# Reshaping an antibody interface against a bacterial SWIB domain

The starting design was an antibody Fv that sat across the helices and loops of a bacterial SWIB domain-containing protein. All structures and binding effects described here were computed, and none was measured.

Target sequence: MAKENSAFMKPLKVSPELAAIVGAGPMPRSEVVKKLWMYIKGDEYENDAGKKGSDLRKGPTLQDSKNKRNINADEALKKVFDGKAVVNMFEMTKLVSKHLS

Starting design: VH: EVQLQQSGAELVRPGASVKLSCTTSGFTNLLLYLHWVKQRPEQGLEWIGRLDLDNGKIKYDPKFQGKATITVDTSSNTAYLHLSSLTSEDTAVYYCDGRDIITGESYWGPGTSVTVSS VL: DIVMTQSPSSLTVTTGEKVTMTCKSSQSLYDSFKDLNYLTWYQQKPGQSPKLLIYWADERASGVPDRFTGSGSGTDFTLSISGVQAEDLAVYYCQNLYKLPLTFGAGTKLELK

Predicted starting complex, target first:
Amino acid sequence: MAKENSAFMKPLKVSPELAAIVGAGPMPRSEVVKKLWMYIKGDEYENDAGKKGSDLRKGPTLQDSKNKRNINADEALKKVFDGKAVVNMFEMTKLVSKHLS
Amino acid sequence: EVQLQQSGAELVRPGASVKLSCTTSGFTNLLLYLHWVKQRPEQGLEWIGRLDLDNGKIKYDPKFQGKATITVDTSSNTAYLHLSSLTSEDTAVYYCDGRDIITGESYWGPGTSVTVSS
Amino acid sequence: DIVMTQSPSSLTVTTGEKVTMTCKSSQSLYDSFKDLNYLTWYQQKPGQSPKLLIYWADERASGVPDRFTGSGSGTDFTLSISGVQAEDLAVYYCQNLYKLPLTFGAGTKLELK
């Protein structure tokens, strides 16, 4: 069955697994992605006003040091990443999309 | 699969207006932008503007302000490009192009040919 | 506005040759936050819509043969085709996706001898 969750401008429902990363929905796509980067970057996150640090996760960036396009999943992110320990950004967009409705 | 469908060819007179449509289906939930692009015969590509699919905000290349207006019908997942005060310079194919927010991957529609003829 | 300059404007080649074309931007397209260059390449065959070829300067889109290679960073970008085939005859465009307006280069036309 096709989903009815892709309508223009509707905030997206967030699965429990993804909510552990980005917070409970519903929320817009841009907010999901912003909070996803807040979680991934951790202490390295910097908002538009120059404030450093993430409110969503303390710790070093989950981006791989040799290839920042790869994300090294912690235990919470693995639940979003179908159990994968490392995903690149292309995989990430498809995996995260499964957790939005 | 993201699919974009565009309205059929238009043959119009100078001074008239035309409304072109781009309907999306098969969305990924992370498709954020819908862009409009102009291509005159035997010419390159020109970016007209974009629609933000989260909040409806629209940005234009300044050279198209006053010529082009982007609107949206959220109930049908359709965006529109309105072209006003048509001249021969507006004879072109007009494409819509959907973009993923994370990767920037692009999904092009087939284009709509607009011919302005007296 | 970021000006995108492609060269050469056209190339005439024999099948099997390696071709290289360039795209220069008037400002850097590098985003240090994500460590990505926001430069995209398209292939447009006669009578068809543009097709995404390379994004982030060096990542092949799904289904793109590995003979297509994108490279470069900042302001200087290159698209190479190793072993050109007849089906590669097209106009190739680069586009700035870093700052509005999202400008295109003028294109490089690839022709067969």

Residues are numbered sequentially along each chain. Heavy Leu30 lay against target Thr93, Val96 and Leu100, while heavy Asn29 and Asp54 supplied hydrogen bonds. Heavy CDR3 covered target Val33 and Phe90, and the heavy framework touched target Phe8 and Met9. The light chain reached target Trp37 and Lys41, and formed salt bridges with target Arg69.

## The CDR1 loops and the target helices

Round 1 combined heavy Leu30Val and Leu31Asp with light Phe33Gln, and was predicted to impair binding. Heavy Leu30 had occupied a largely hydrophobic patch, heavy Leu31 had grazed target Arg29, and light Phe33 had leaned on target Lys41. Removing nonpolar surface may have hurt, but the variant could not be placed reliably.

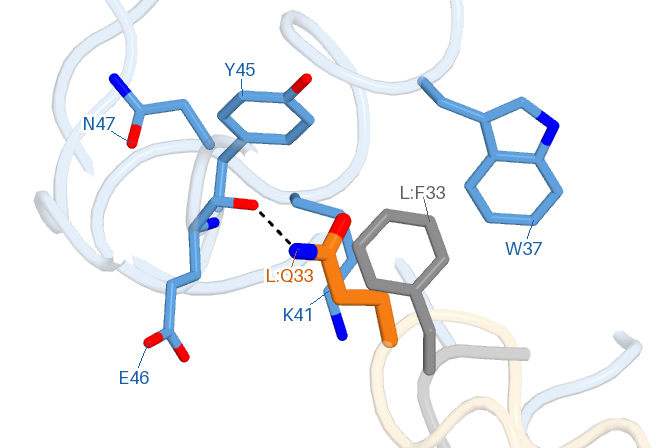
Light Phe33Gln, with the old side chain gray, the new one orange, and target residues including Trp37, Lys41 and Tyr45 blue. These views use one predicted model apiece and draw its polar contacts as dashes; a bond that most other predictions lack is treated as absent in the text.

Round 2, heavy Phe27Leu, was predicted to be neutral, so the starting design remained the incumbent. Leucine gave up the phenylalanine's contacts with target Ser6 and Phe8, while heavy Ile101 gained one with target Arg29. The lost contacts were apparently dispensable or compensated.

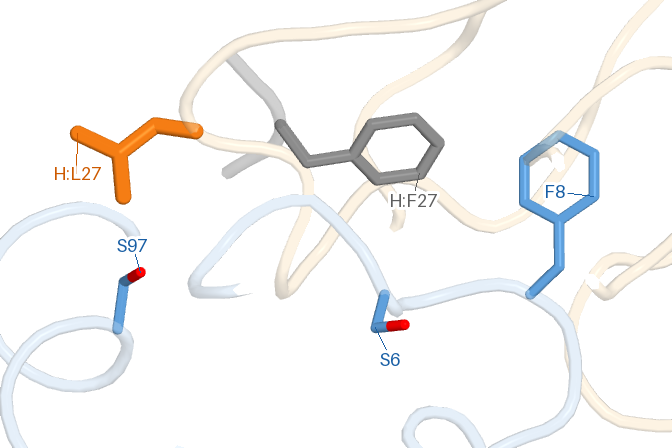
Heavy Phe27Leu beside target Ser6, Phe8 and Ser97.

In round 3, light Lys34Met raised predicted affinity and was carried forward. Lysine had rested on target Trp37; methionine kept that contact and also reached target Met89. A flexible, uncharged side chain probably suited these hydrophobic neighbours better.

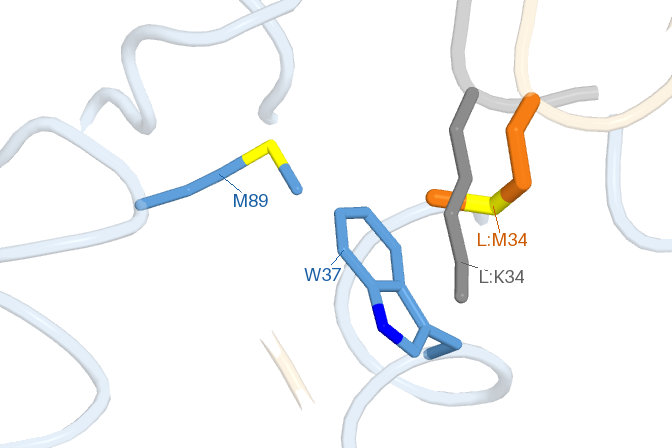
Light Lys34Met with target Trp37 and Met89.

Round 4 brought heavy Leu30Ile, Leu51Phe and Ile101Asp, together predicted to be deleterious. The pose shifted, and heavy Ile30 left the leucine's patch, merely brushing target Arg29. Heavy Asp101 lost the isoleucine's packing against target Ser30 and Val33, while heavy position 51 stayed peripheral. New salt bridges elsewhere apparently could not make up for the losses.

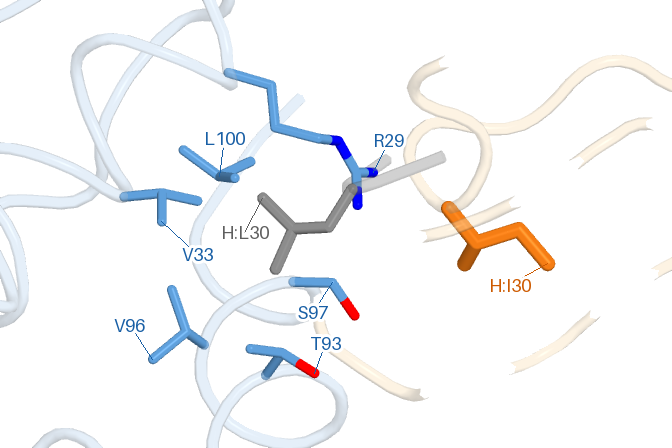
Heavy Leu30Ile among target Arg29, Thr93, Val96 and Leu100.

## The target arginines and the surface between them

Round 5 joined heavy Asp54Ser and Ile102Tyr to light Phe33Arg and Leu36Asp. Predicted affinity was lower. Heavy Ser54 still made hydrogen bonds but lacked the aspartate's salt bridge to target Arg29. Heavy Tyr102 met target Trp37 instead of the surface around Val33 and Met92, and light Arg33 exchanged target Lys41 and Tyr45 for Glu46. A new salt bridge from light Asp36 to target Arg69 did not rescue the combination.

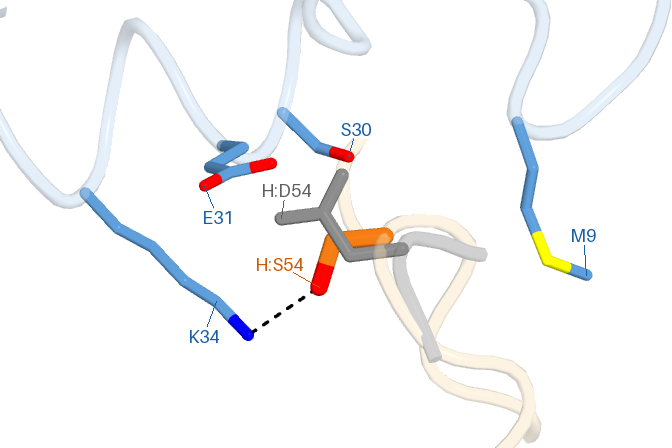
Heavy Asp54Ser near target Ser30 and Lys34, with the old binder laid onto the new pose.

With heavy Phe27Ile, heavy Asp54Tyr and light Glu59Arg, round 6 was far less likely to bind, by the model. No dependable pose emerged. Heavy Phe27 hardly touched the target in the incumbent, but the two acids had paired with target Arg29 and Arg69. Removing both, and putting a positive charge near the latter, plausibly explained the drop.

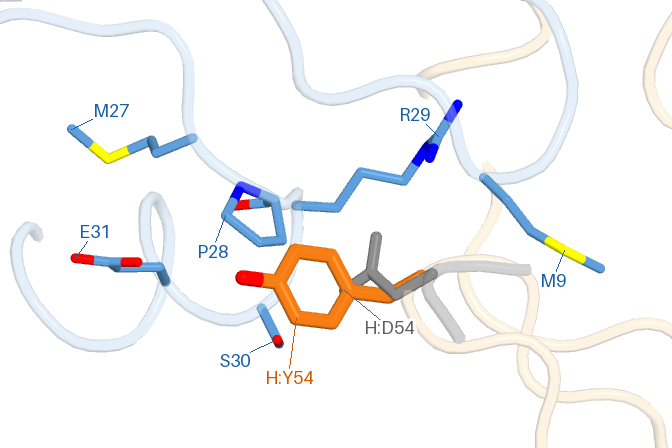
Heavy Asp54Tyr near target Pro28, Arg29 and Ser30, with the variant laid onto the earlier design's pose.

Round 7 tried heavy Ile102Met alone; predicted affinity was essentially unchanged, and isoleucine stayed. Methionine retained target Val33, Met92 and Thr93 but not Met89, suggesting that this surface accepted either hydrophobic shape.

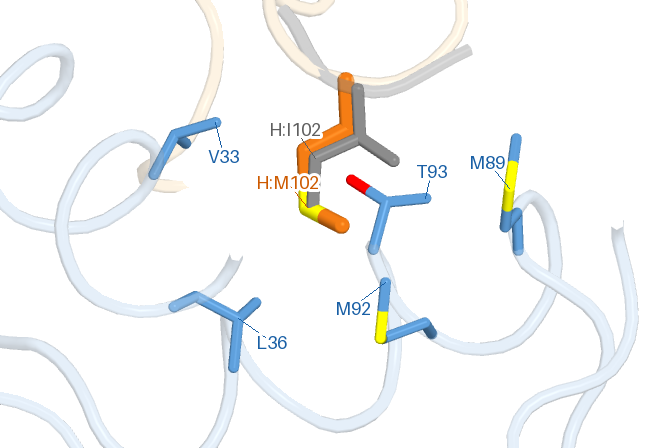
Heavy Ile102Met with target Val33, Met89, Met92 and Thr93.

Heavy Asp54Glu, Ile102Ser and Thr103Trp, plus light Phe33His, made up round 8 and were predicted to impair binding. Heavy Glu54 preserved hydrogen bonds but lost the salt bridge to target Arg29, hinting that length mattered alongside charge. Packing also thinned: heavy Ser102 kept only target Thr93, heavy Trp103 lost target Phe90, and light His33 just skimmed target Lys41.

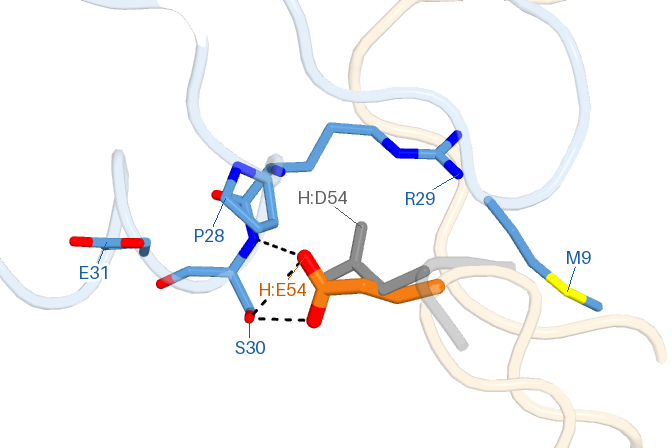
Heavy Asp54Glu beside target Pro28, Arg29 and Ser30.

Round 9 combined heavy Asp52Asn, Ile102Met and Gly104Ser with light Glu59Asp. The set was predicted to be beneficial, and all four entered the incumbent. Heavy Ser104 touched target Phe90, where glycine had made no lasting contact. Light Asp59 released that ring but kept the salt bridge to target Arg69. Heavy Asn52 remained marginal, heavy Met102 touched only target Thr93, and the backbone of heavy Leu31 gained a hydrogen bond to target Arg29. No single change could be credited.

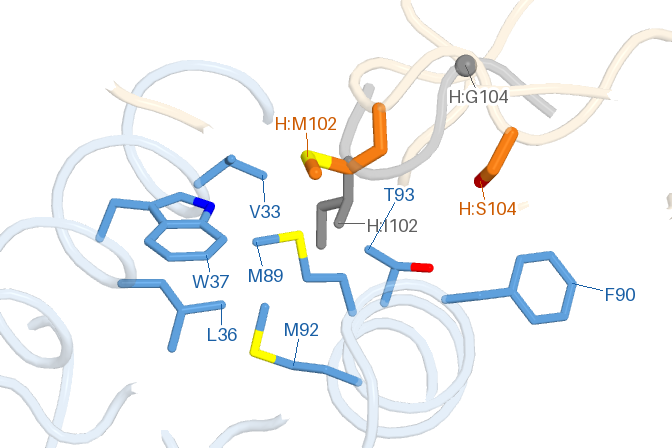
Heavy Ile102Met and Gly104Ser with target Val33, Met89, Phe90 and Thr93.

## The heavy loops, the target's N-terminus and its Phe90

Round 10, heavy Leu31Phe, Ile58Thr and Thr103Leu, was predicted to improve binding and became the incumbent. Local contacts did not explain why: heavy Phe31 kept the backbone bond to target Arg29, and the other two positions made no stable contact before or after. The effect may have been indirect, since heavy Gly26 and Phe27 gained backbone hydrogen bonds to target Asn5 and Ser6, and heavy Leu30 regained target Val96.

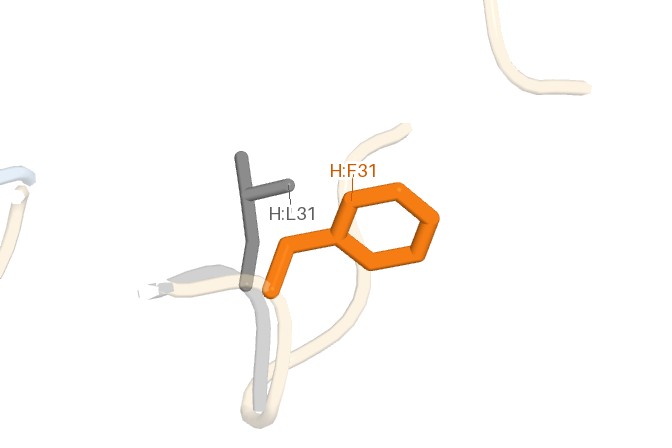
Heavy Leu31Phe, with no target residue close enough to draw.

In round 11, heavy Leu30Ile, Phe31Ile and Asn55Thr lowered predicted affinity. Contacts at the latter two positions were unchanged, but heavy Ile30 only grazed the patch that leucine had filled, and neighbouring backbone bonds disappeared. Branching close to the backbone may have fitted poorly here, consistent with rounds 1 and 4, although this position was never changed alone.

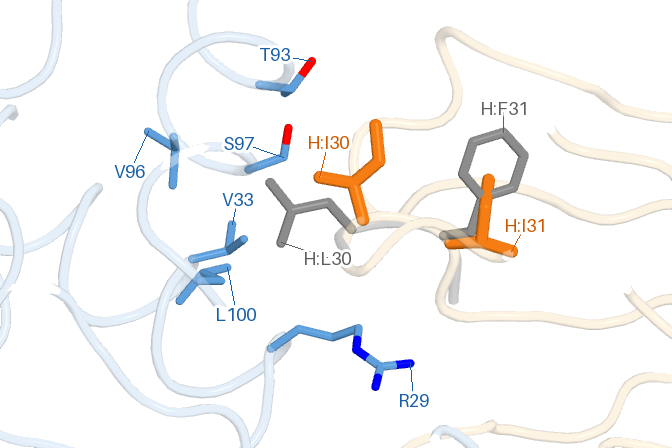
Heavy Leu30Ile and Phe31Ile with target Arg29, Thr93, Val96 and Leu100.

Round 12 introduced heavy Arg99Thr, Met102Asp, Leu103Gly and Glu105Ile, a set predicted to be deleterious. Heavy Asp102 lost the methionine's contact with target Met89, and heavy Ile105 only brushed target Phe90, where glutamate had packed. Heavy positions 99 and 103 still had no lasting contact. A carboxylate probably suited this nonpolar surface poorly.

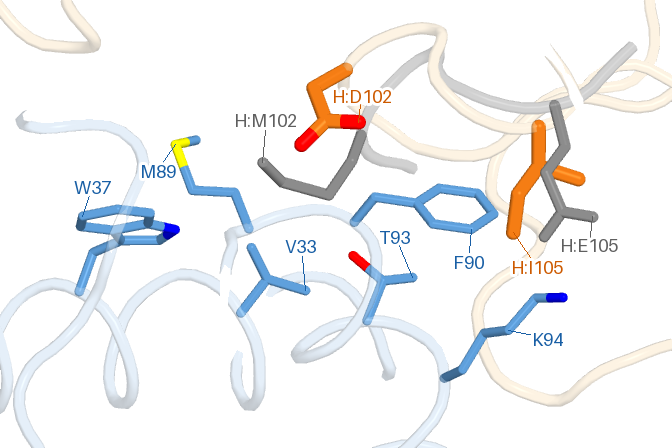
Heavy Glu105Ile and Met102Asp near target Met89, Phe90 and Thr93.

Heavy Ser104Val, the sole change in round 13, was predicted to impair binding. Valine touched target Phe90 just as serine had, so that contact offered no explanation. Elsewhere, the backbone bonds from heavy Gly26 and Phe27 to target Asn5 and Ser6, respectively, vanished, and light Leu36 lost target Met89. The bulkier, branched residue may have nudged the binder's seating.

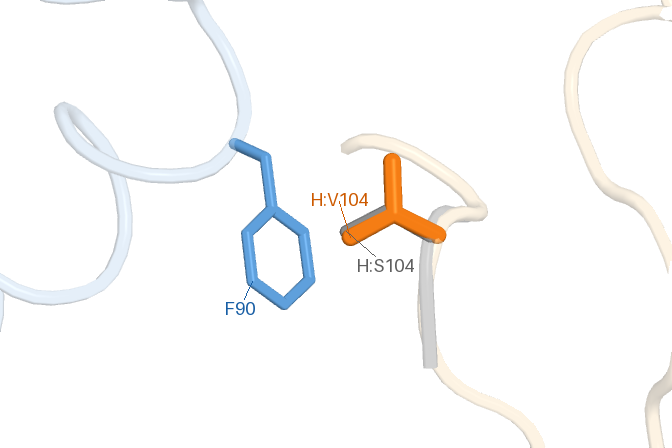
Heavy Ser104Val beside target Phe90.

## Heavy CDR1 and the light-chain flank

Round 14 combined heavy Leu32His and Ser104Thr with light Phe33Ile and Ser62Arg. Predicted affinity was much lower. Light Ile33 kept a backbone bond to target Lys41 but lost the ring's packing against target Trp37, Lys41 and Tyr45. Light Arg62, replacing a peripheral serine, brought a probably repulsive charge near target Lys94. Heavy position 32 stayed marginal, and heavy Thr104 still touched target Phe90.

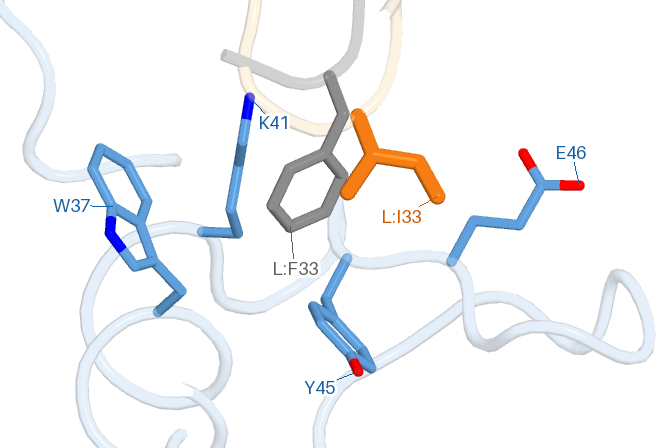
Light Phe33Ile with target Trp37, Lys41 and Tyr45.

Round 15 carried heavy Phe27Lys and Asn29Leu with light Leu36Trp and Asp58Glu, and was less likely to bind, by the model. Heavy Lys27 lost contact with target Asn5 and Ser6. Heavy Leu29 still packed but could not reproduce the amide's hydrogen bonds to target Ser6, Ser97 and Leu100. Target Arg69 lost both its packing against light Leu36 and its salt bridge with light Asp58.

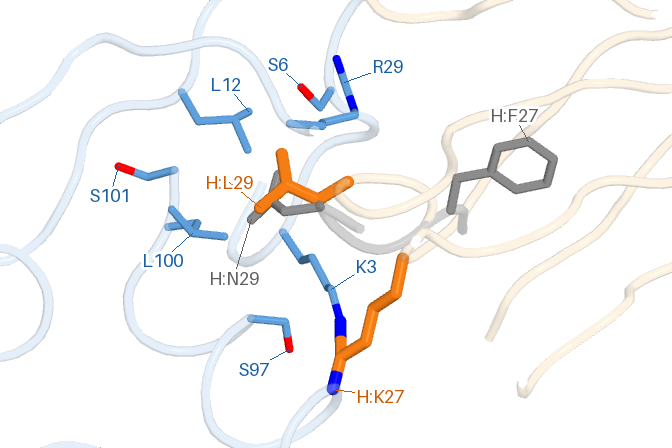
Heavy Asn29Leu and Phe27Lys near target Ser6, Leu12, Ser97 and Leu100.

## The interface as a whole

The best design came from round 10, with a confidently modelled interface and far higher predicted affinity than the start. It carried heavy Leu31Phe, Asp52Asn, Ile58Thr, Ile102Met, Thr103Leu and Gly104Ser, plus light Lys34Met and Glu59Asp.

Final design: VH: EVQLQQSGAELVRPGASVKLSCTTSGFTNLFLYLHWVKQRPEQGLEWIGRLNLDNGKTKYDPKFQGKATITVDTSSNTAYLHLSSLTSEDTAVYYCDGRDIMLSESYWGPGTSVTVSS VL: DIVMTQSPSSLTVTTGEKVTMTCKSSQSLYDSFMDLNYLTWYQQKPGQSPKLLIYWADDRASGVPDRFTGSGSGTDFTLSISGVQAEDLAVYYCQNLYKLPLTFGAGTKLELK

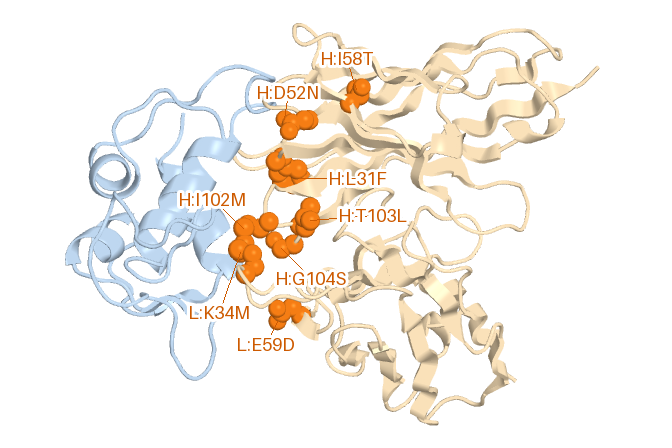
The final complex, with the target pale blue, the binder pale orange and side chains that differ from the start as orange spheres.

On the heavy chain, the predictions favored a hydrogen-bonding asparagine at 29, leucine at 30 against target Val96 and Leu100, and aspartate at 54 facing target Arg29. They also favored aliphatic residues at heavy 101 and 102, and serine over valine at 104. On the light chain, they favored phenylalanine at 33 and methionine at 34 around target Trp37, with acids at 58 and 59 facing target Arg69.

The predictions argued against branching near the backbone at heavy 30 or 104, acids at heavy 101 or 102, lengthening the aspartates at heavy 54 or light 58, and positive charges near target Arg69 or Lys94. Most of these preferences were inferred from combined changes; only those at light 34 and heavy 104, and the tolerance for methionine at heavy 102, were tested in isolation.